# Editing a minibinder against CyaY

The target is the bacterial iron donor protein CyaY.

Target sequence: MPRGDFADDNAFRQQVATDLRSLLDQLDEVDADELDPMLTPGTLTIRFESGATYVLSQQTPTHELWLSAELQAWHFVHEDGAWVERDTGEPMTELLGTLISKRLGEPVHLQL

Starting binder: SSEEEEEEEKALAEFFEEANRIAEEFKESGDPEELRKKLAKMKEEAEKTGFSEEAFKVFEFIYDELLELAREYEEASQ

Folding the sequences together gives this model.
């Protein structure tokens, strides 16, 4: 049985779809010349003007979101109403916001 | 170089998307042998990409997790 808040795969997929859409909407408010977010089913891709690429993708068998960024990778699980890093408990929105802020040189705050 | 790292990040993003597709197909089929075959093909593709050691470790992140999924499913079926 997968770790986290979801009773079944449909509940997981619905929460992911909602959250990735929210992240897309928030990132679309950032200057379009600096980054270009794109959403496909279960996957949010963020391409930076610099050429860097982040991908946040659902993994239904584990009820996780997986992030590739800056030649590193993270697993997030949904616990107590929030996506948190599987091993450290760091909130996903804080981790992702920090990565993007550093890349852009200006603060980006994300909330779900 | 910075350009090489960016190309590696793009390639890794494509493998993360492929891993998502493989995982969704596995949820539909429930077939760990099919999962193993697709993982072997994906690893072949990653080996041909010529990743640096740093980037290949990120690829192995997704590869190892899905391989463990196949193993766990096989054990639960015994």
């Amino acid at each position: 049985m997968p770790r986290g808040d979801f009773a079944d795969d449909n509940a997981f997929r619905q929460q992911v779809a909602t959250d990735l859409r929210s992240l897309l909407d928030q990132l679309d408010e950032v200057d379009a010349d600096e980054l270009d977010p794109m959403l496909t089913p279960g996957t949010l891709t963020i391409r930076f003007e610099s050429g860097a690429t982040y991908v946040l993708s659902q993994q239904t068998p584990t009820h996780e979101l997986w992030l590739s960024a800056e030649l590193q990778a993270w697993h997030f699980v949904h616990e107590d109403g929030a996506w948190v890093e599987r091993d450290t408990g760091e909130p996903m929105t804080e981790l992702l916001g920090t990565l993007i802020s550093k890349r852009l040189g200006e603060p980006v705050h994300l909330q779900l | 170089s910075s350009e090489e790292e960016e190309e590696e990040e793009k390639a890794l993003a494509e493998f993360f998307e492929e891993a998502n597709r493989i995982a969704e197909e596995f949820k539909e089929s429930g077939d760990p042998e099919e999962l193993r075959k697709k993982l072997a093909k994906m690893k072949e593709e990653a080996e041909k990409t010529g990743f640096s050691e740093e980037a290949f470790k990120v690829f192995e992140f997704i590869y190892d997790e899905l391989l463990e999924l196949a193993r766990e499913y096989e054990e639960a079926s015994q």

All structures here are computed rather than measured, as is every verdict on whether an edit strengthened, weakened or preserved binding.

## E9Q/E65D

The binder's E9 hydrogen-bonded to the backbone of target T53 and E70, close to E70's negative charge. E65 lay against target W66 and H75, with a hydrogen bond to H75 and a salt bridge to R86. With E9Q/E65D, the binder was predicted to hold the target far more loosely, so the starting sequence remained the working design.

Q9 added hydrogen bonds to target S68 and L71. D65 kept its polar contacts but stopped packing on H75, and binder N20 lost its bond to the backbone of target Q58. Those losses may have outweighed the gains, though neither edit can be blamed alone.

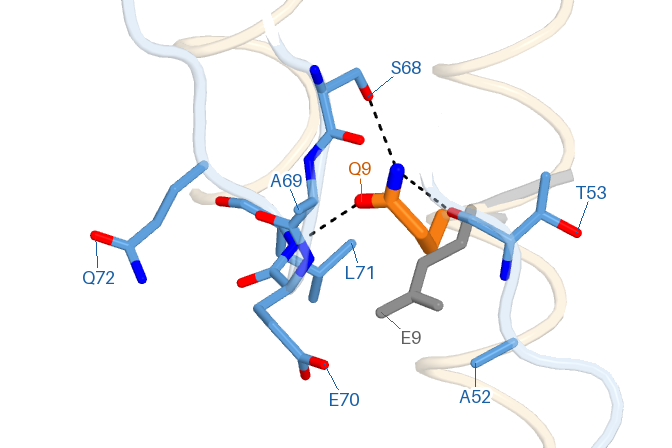
E9Q beside target T53, S68, E70 and L71, with the old side chain in gray, the new one in orange and target residues in blue. Each close-up shows one of several predicted models, with close polar atoms joined by dashes; the discussion ignores those that don't recur across predictions.

## V58N

On the binder's third helix, V58 rested against target L71 and Q72. In silico, the V58N variant's affinity fell far below the working design's, and the edit was dropped.

No reliable bound pose emerged. Asparagine is close to valine in size but polar, and burying its amide against a leucine is probably costly.

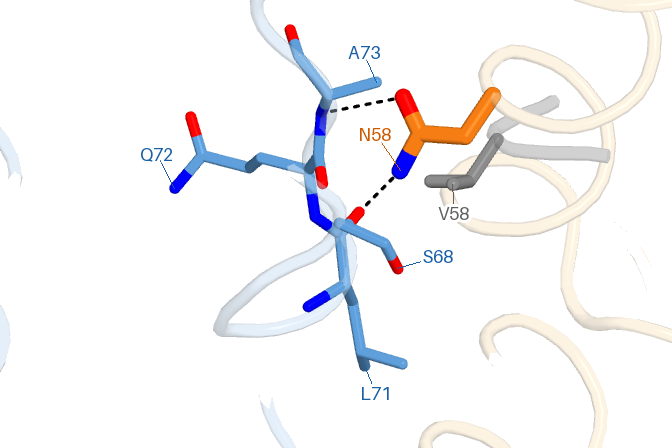
V58N near target L71, Q72 and A73.

## F61A

The binder's F61 ring lay on target A73 and H75. Introducing F61A brought a steep decline in predicted binding, so phenylalanine stayed.

A61 made no consistent contact. Nearby, binder I62 left target W66, and E65 lost its hydrogen bond to H75. The ring likely both covers this strand surface and keeps its neighbors seated.

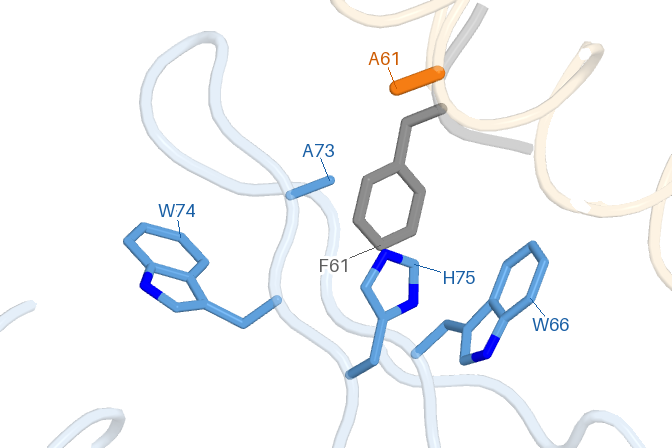
F61A with target W66, A73 and H75.

## A19Q/E24T

Binder A19 only grazed target Q59, while E24 formed a salt bridge with target R13 and hydrogen bonds to Q58 and T60. The A19Q/E24T variant's modelled engagement faded sharply, and it was set aside.

Q19 gained a hydrogen bond to Q59, but T24 hardly reached the target. The pose shifted, and binder E9 lost its bonds to the target backbone. A short, neutral threonine cannot replace glutamate's polar network, which is a plausible cause.

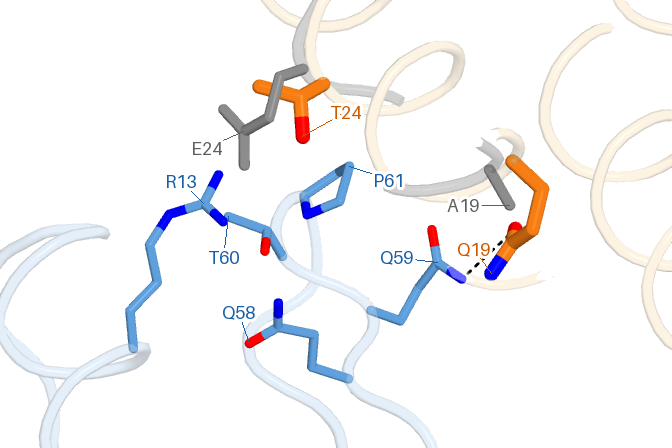
A19Q/E24T near target R13, Q58, Q59 and T60, with the old binder laid onto the new pose.

## F16K/E24R

Binder F16 nestled among target V55, W66, L67 and S68, and E24 was paired with target R13. As a result of F16K/E24R, much of the predicted affinity was lost, and neither edit was kept.

The variant could not be placed with confidence. Either edit could be responsible: lysine brings a charge to a largely nonpolar patch, and arginine would face another arginine.

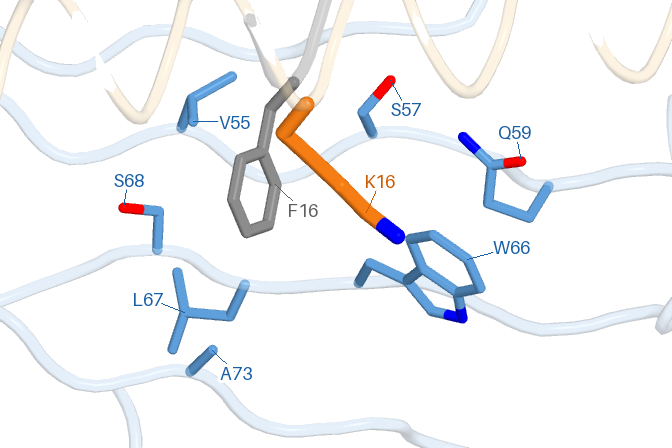
F16K near target V55, W66, L67 and S68, with the variant laid onto the earlier pose.

## E8I/E65R

Binder E8 just brushed target L71, whereas E65 engaged target W66, H75 and R86. With E8I/E65R, the binder was expected to grip far more loosely, leaving the working design unchanged.

There was no trustworthy pose to inspect. The charge reversal is the likelier culprit, since it would turn the attraction to R86 into repulsion.

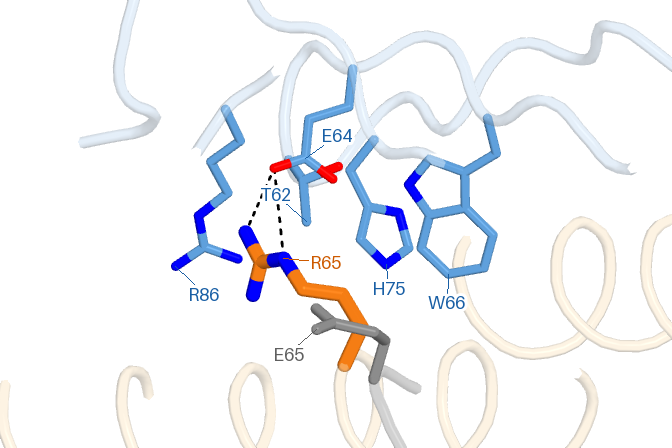
E65R among target E64, W66, H75 and R86.

## K10F/L66Y

Binder K10 skimmed target R47 and T53, and L66 packed against target W66. The K10F/L66Y variant's computed affinity dropped far below the working design's, and it was discarded.

Its position on the target was uncertain. Tyrosine might crowd the tryptophan, or phenylalanine might suit the polar surface near R47 poorly, but no contacts settle the question.

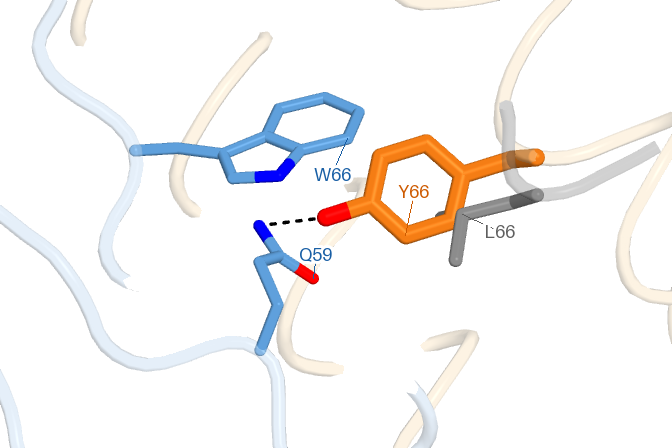
L66Y beside target Q59 and W66.

## I62Q/L66Y

Binder I62 and L66 both leaned on target W66. Introducing I62Q/L66Y caused a large fall in predicted binding, so both original residues stayed.

Q62 traded W66 for a hydrogen bond to target H75, while Y66 kept touching W66 and bonded to target Q59. On the binder's first helix, E6, E9 and A13 lost contacts with target G51, T53 and V55. Reshaping the nonpolar cover over W66 may have disturbed the fit across the interface.

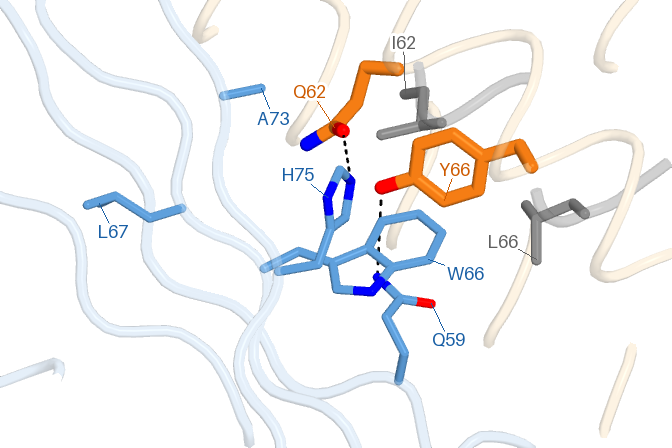
I62Q/L66Y around target Q59, W66 and H75.

## E9D

Binder E9 reached the backbone of target T53 and E70 and packed on L71. The E9D variant's predicted engagement weakened, and the edit was not adopted.

D9 bonded to the backbone of L71 instead and remained near E70. Shortening the side chain apparently gave up useful reach without relieving the repulsion between the acids.

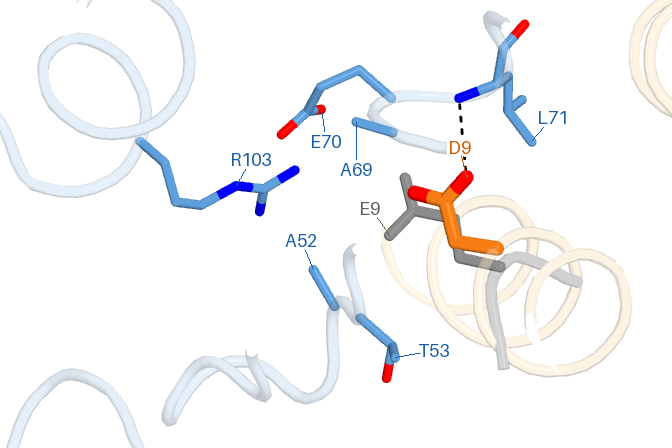
E9D near target T53, E70 and L71.

## V58L/F61L

Binder V58 touched target L71 and Q72, and F61 covered target A73 and H75. As a result of V58L/F61L, modelled affinity was greatly reduced, and the pair was rejected.

L58 extended to A73, while L61 retained only H75. Binder E54 came off target L71, and E65 lost its hydrogen bond to H75. Both positions were still hydrophobic, which suggests that shape matters here too.

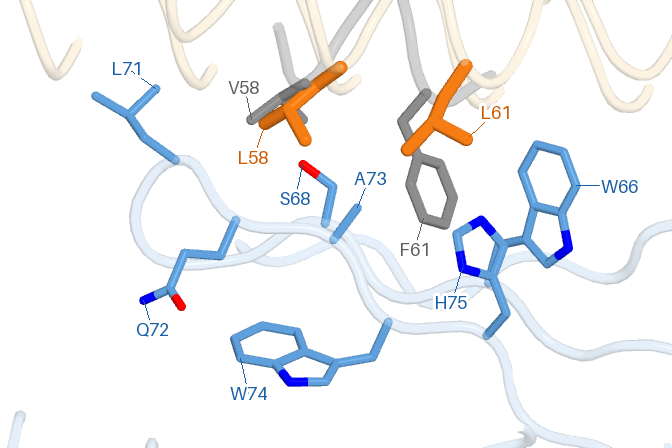
V58L/F61L along target L71, Q72, A73 and H75.

## E5L/E54D

From different helices, binder E5 and E54 both packed on target L71. With E5L/E54D, the binder was predicted to attach much more loosely, and the working design stood.

L5 still met L71, but D54 had no stable contact. The hydrogen bonds from binder N20 to target Q58 and from E65 to H75 also disappeared. Aspartate may be too short to flank L71, though its effect was not isolated.

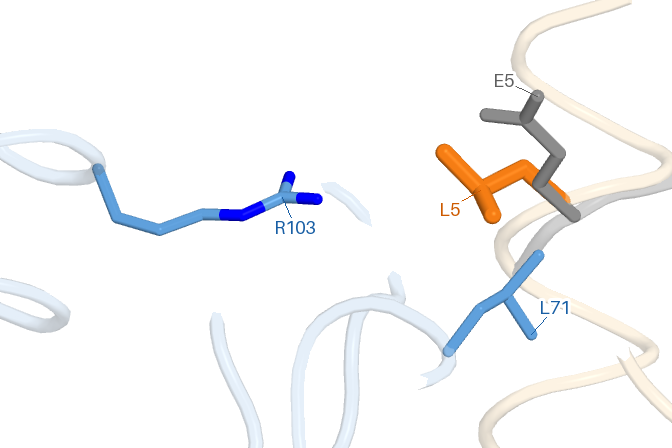
E5L beside target L71 and R103.

## K10R/L67M

Binder K10 made only glancing contact with target R47 and T53, and L67 had no regular contact at all. In silico, the K10R/L67M variant's affinity improved, and it became the working design.

R10 packed against R47 despite their like charges and hydrogen-bonded to the backbone of target G51. M67 stayed off the interface. Arginine's flat, bond-donating tip could explain the gain, but methionine may have helped indirectly.

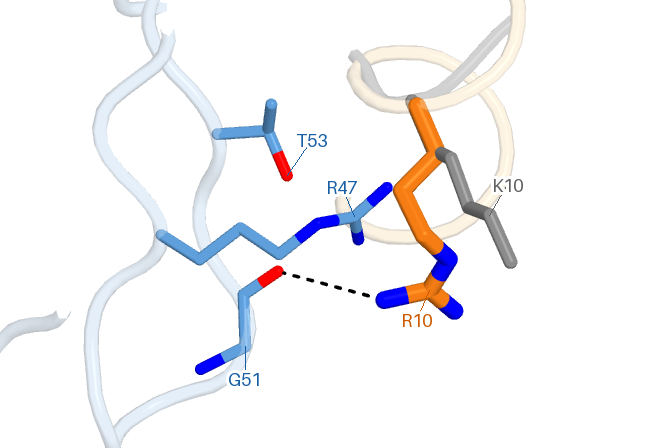
K10R with target R47, G51 and T53.

## E9M/E17I

In the new working design, binder E9 bonded to the backbone of target T53, touched L71 and still sat near E70. E17 packed on target T43 and hydrogen-bonded to T45. Introducing E9M/E17I improved predicted binding, and both edits were carried forward.

M9 packed on target A52, E70 and L71, and I17 on T43 and V55. Methionine removes the like-charge pairing while keeping the reach that aspartate lacked. Glutamine was also neutral, but it was polar and came with E65D. Nonpolar packing seems to have been worth more than the lost hydrogen bonds, although the credit cannot be divided between the edits.

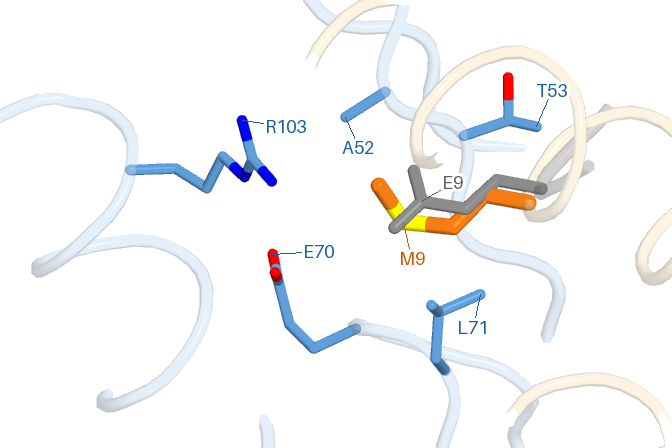
E9M among target A52, E70 and L71.

## E8R/F16I

Binder E8 lay at the fringe of target L71, while F16 now touched target V55, W66, L67, S68 and A73. The E8R/F16I variant's expected engagement faded markedly, and neither edit was retained.

No dependable pose was found. Isoleucine is hydrophobic, but it probably cannot fill the broad space occupied by the ring. R8 may also have contributed.

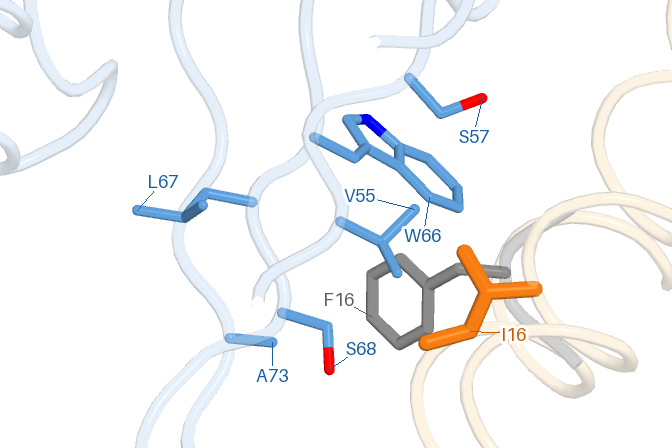
F16I near target V55, W66, S68 and A73.

## N20T/L66Q

Binder N20 hydrogen-bonded to the backbone of target Q58, and L66 sat on target W66. As a result of N20T/L66Q, a great deal of computed affinity was lost, so the working design was kept.

The binding arrangement was unresolved. Glutamine would weaken the nonpolar cover over W66, and threonine's branch might fit poorly beside Q58, but both explanations are tentative.

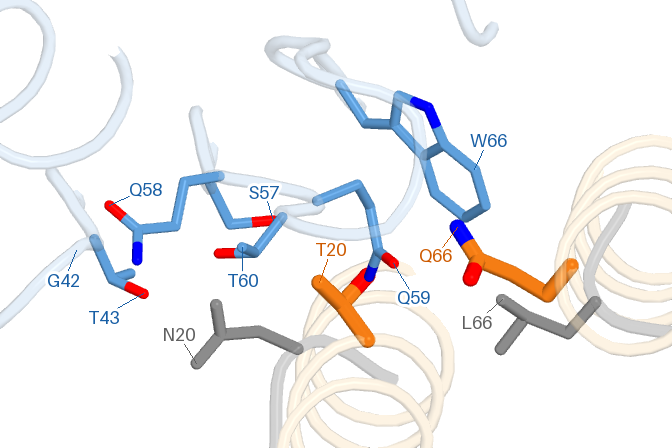
N20T/L66Q near target Q58, Q59 and W66, with the variant laid onto the earlier pose.

## N20S

Binder N20's contact was still its hydrogen bond to the backbone of target Q58. With N20S, the binder was predicted to hold the target more tightly, and this became the working design.

S20 made the same bond, so the contacts do not explain the gain. A small, unbranched side chain may simply make it with less crowding.

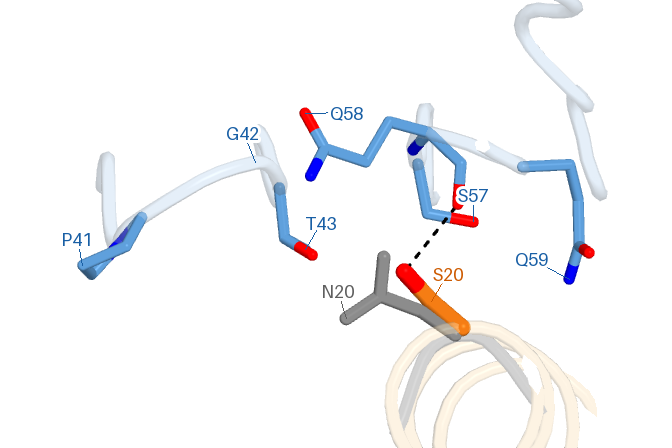
N20S beside target T43, S57 and Q58.

## A13G

The methyl group of binder A13 rested on target V55. The A13G variant's modelled affinity sank far below the working design's, and alanine stayed.

G13 lost V55 and only grazed target T43. Glycine both removes that packing and tends to destabilize helices, and either effect could matter.

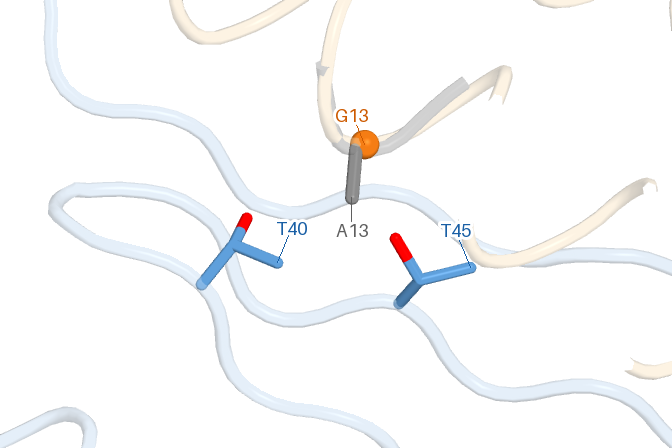
A13G near target T40 and T45, with the old binder laid onto the new pose.

## F16M/V58A

Binder F16 packed on target W66, S68 and A73, and V58 on target L71 and Q72. Introducing F16M/V58A led to a large decline in predicted binding, and the variant was dropped.

The binder adopted a different pose, with M16 on target T43 and V55 and A58 only brushing T53, V55 and S68. The original side chains likely help fix the binder's orientation.

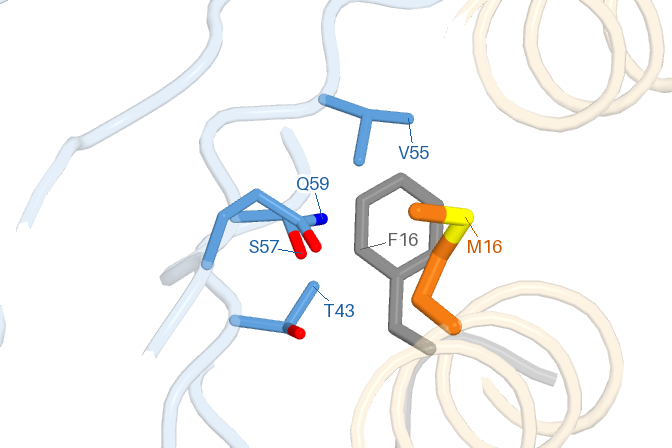
F16M near target T43, V55, S57 and Q59, with the old binder laid onto the new pose.

## E6R/F26M

Binder E6 lay along target S50, G51 and A52 and formed a salt bridge with R103, while F26 scarcely met target P61. The E6R/F26M variant's predicted engagement fell away sharply, and it was not kept.

No convincing pose emerged. Arginine would be expected to repel R103, though losing F26 could also have unsettled the binder's own packing.

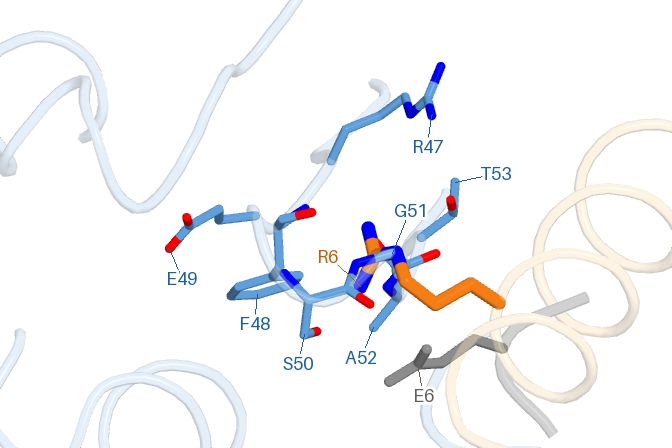
E6R near target R47, S50, G51 and A52, with the variant laid onto the earlier pose.

## The resulting design

The best design combined E9M/K10R/E17I/N20S/L67M. It was predicted to bind far better than the start, with a confidently modelled interface.

Final binder: SSEEEEEEMRALAEFFIEASRIAEEFKESGDPEELRKKLAKMKEEAEKTGFSEEAFKVFEFIYDELMELAREYEEASQ

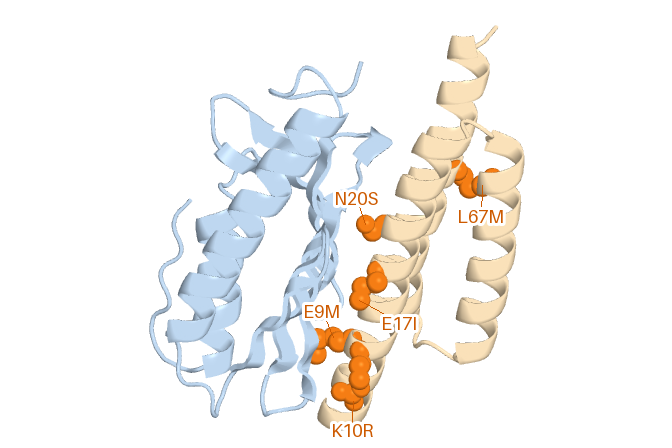
The final complex, with the target in pale blue, the binder in pale orange and the side chains that differ from the start as orange spheres.

## What CyaY wants from a binder

The predictions favor a closely fitted nonpolar center supplied by the binder's first and third helices. Aromatic F16 and F61 cover the target's W66 and A73, with F61 extending to H75, and aliphatic I62 and L66 also meet W66. Binder A13 and I17 sit on target V55, while M9 and V58 flank target L71. Single edits support keeping A13, V58 and F61; the evidence for the others comes from pairs.

Around that center, the predictions favor glutamates at binder positions 6, 24 and 65, facing target R103, R13 and R86. They also favor a small serine at 20 for the backbone of target Q58 and, more tentatively, arginine at 10.

The changes to avoid are shrinking the aromatic residues, putting polar groups in the nonpolar center, placing glycine at 13, and shortening or reversing the acids that pair with arginines. A short acid beside target E70 was also disfavored. Several variants gained hydrogen bonds and still lost predicted affinity, so a new bond is best sought where it leaves the existing fit intact.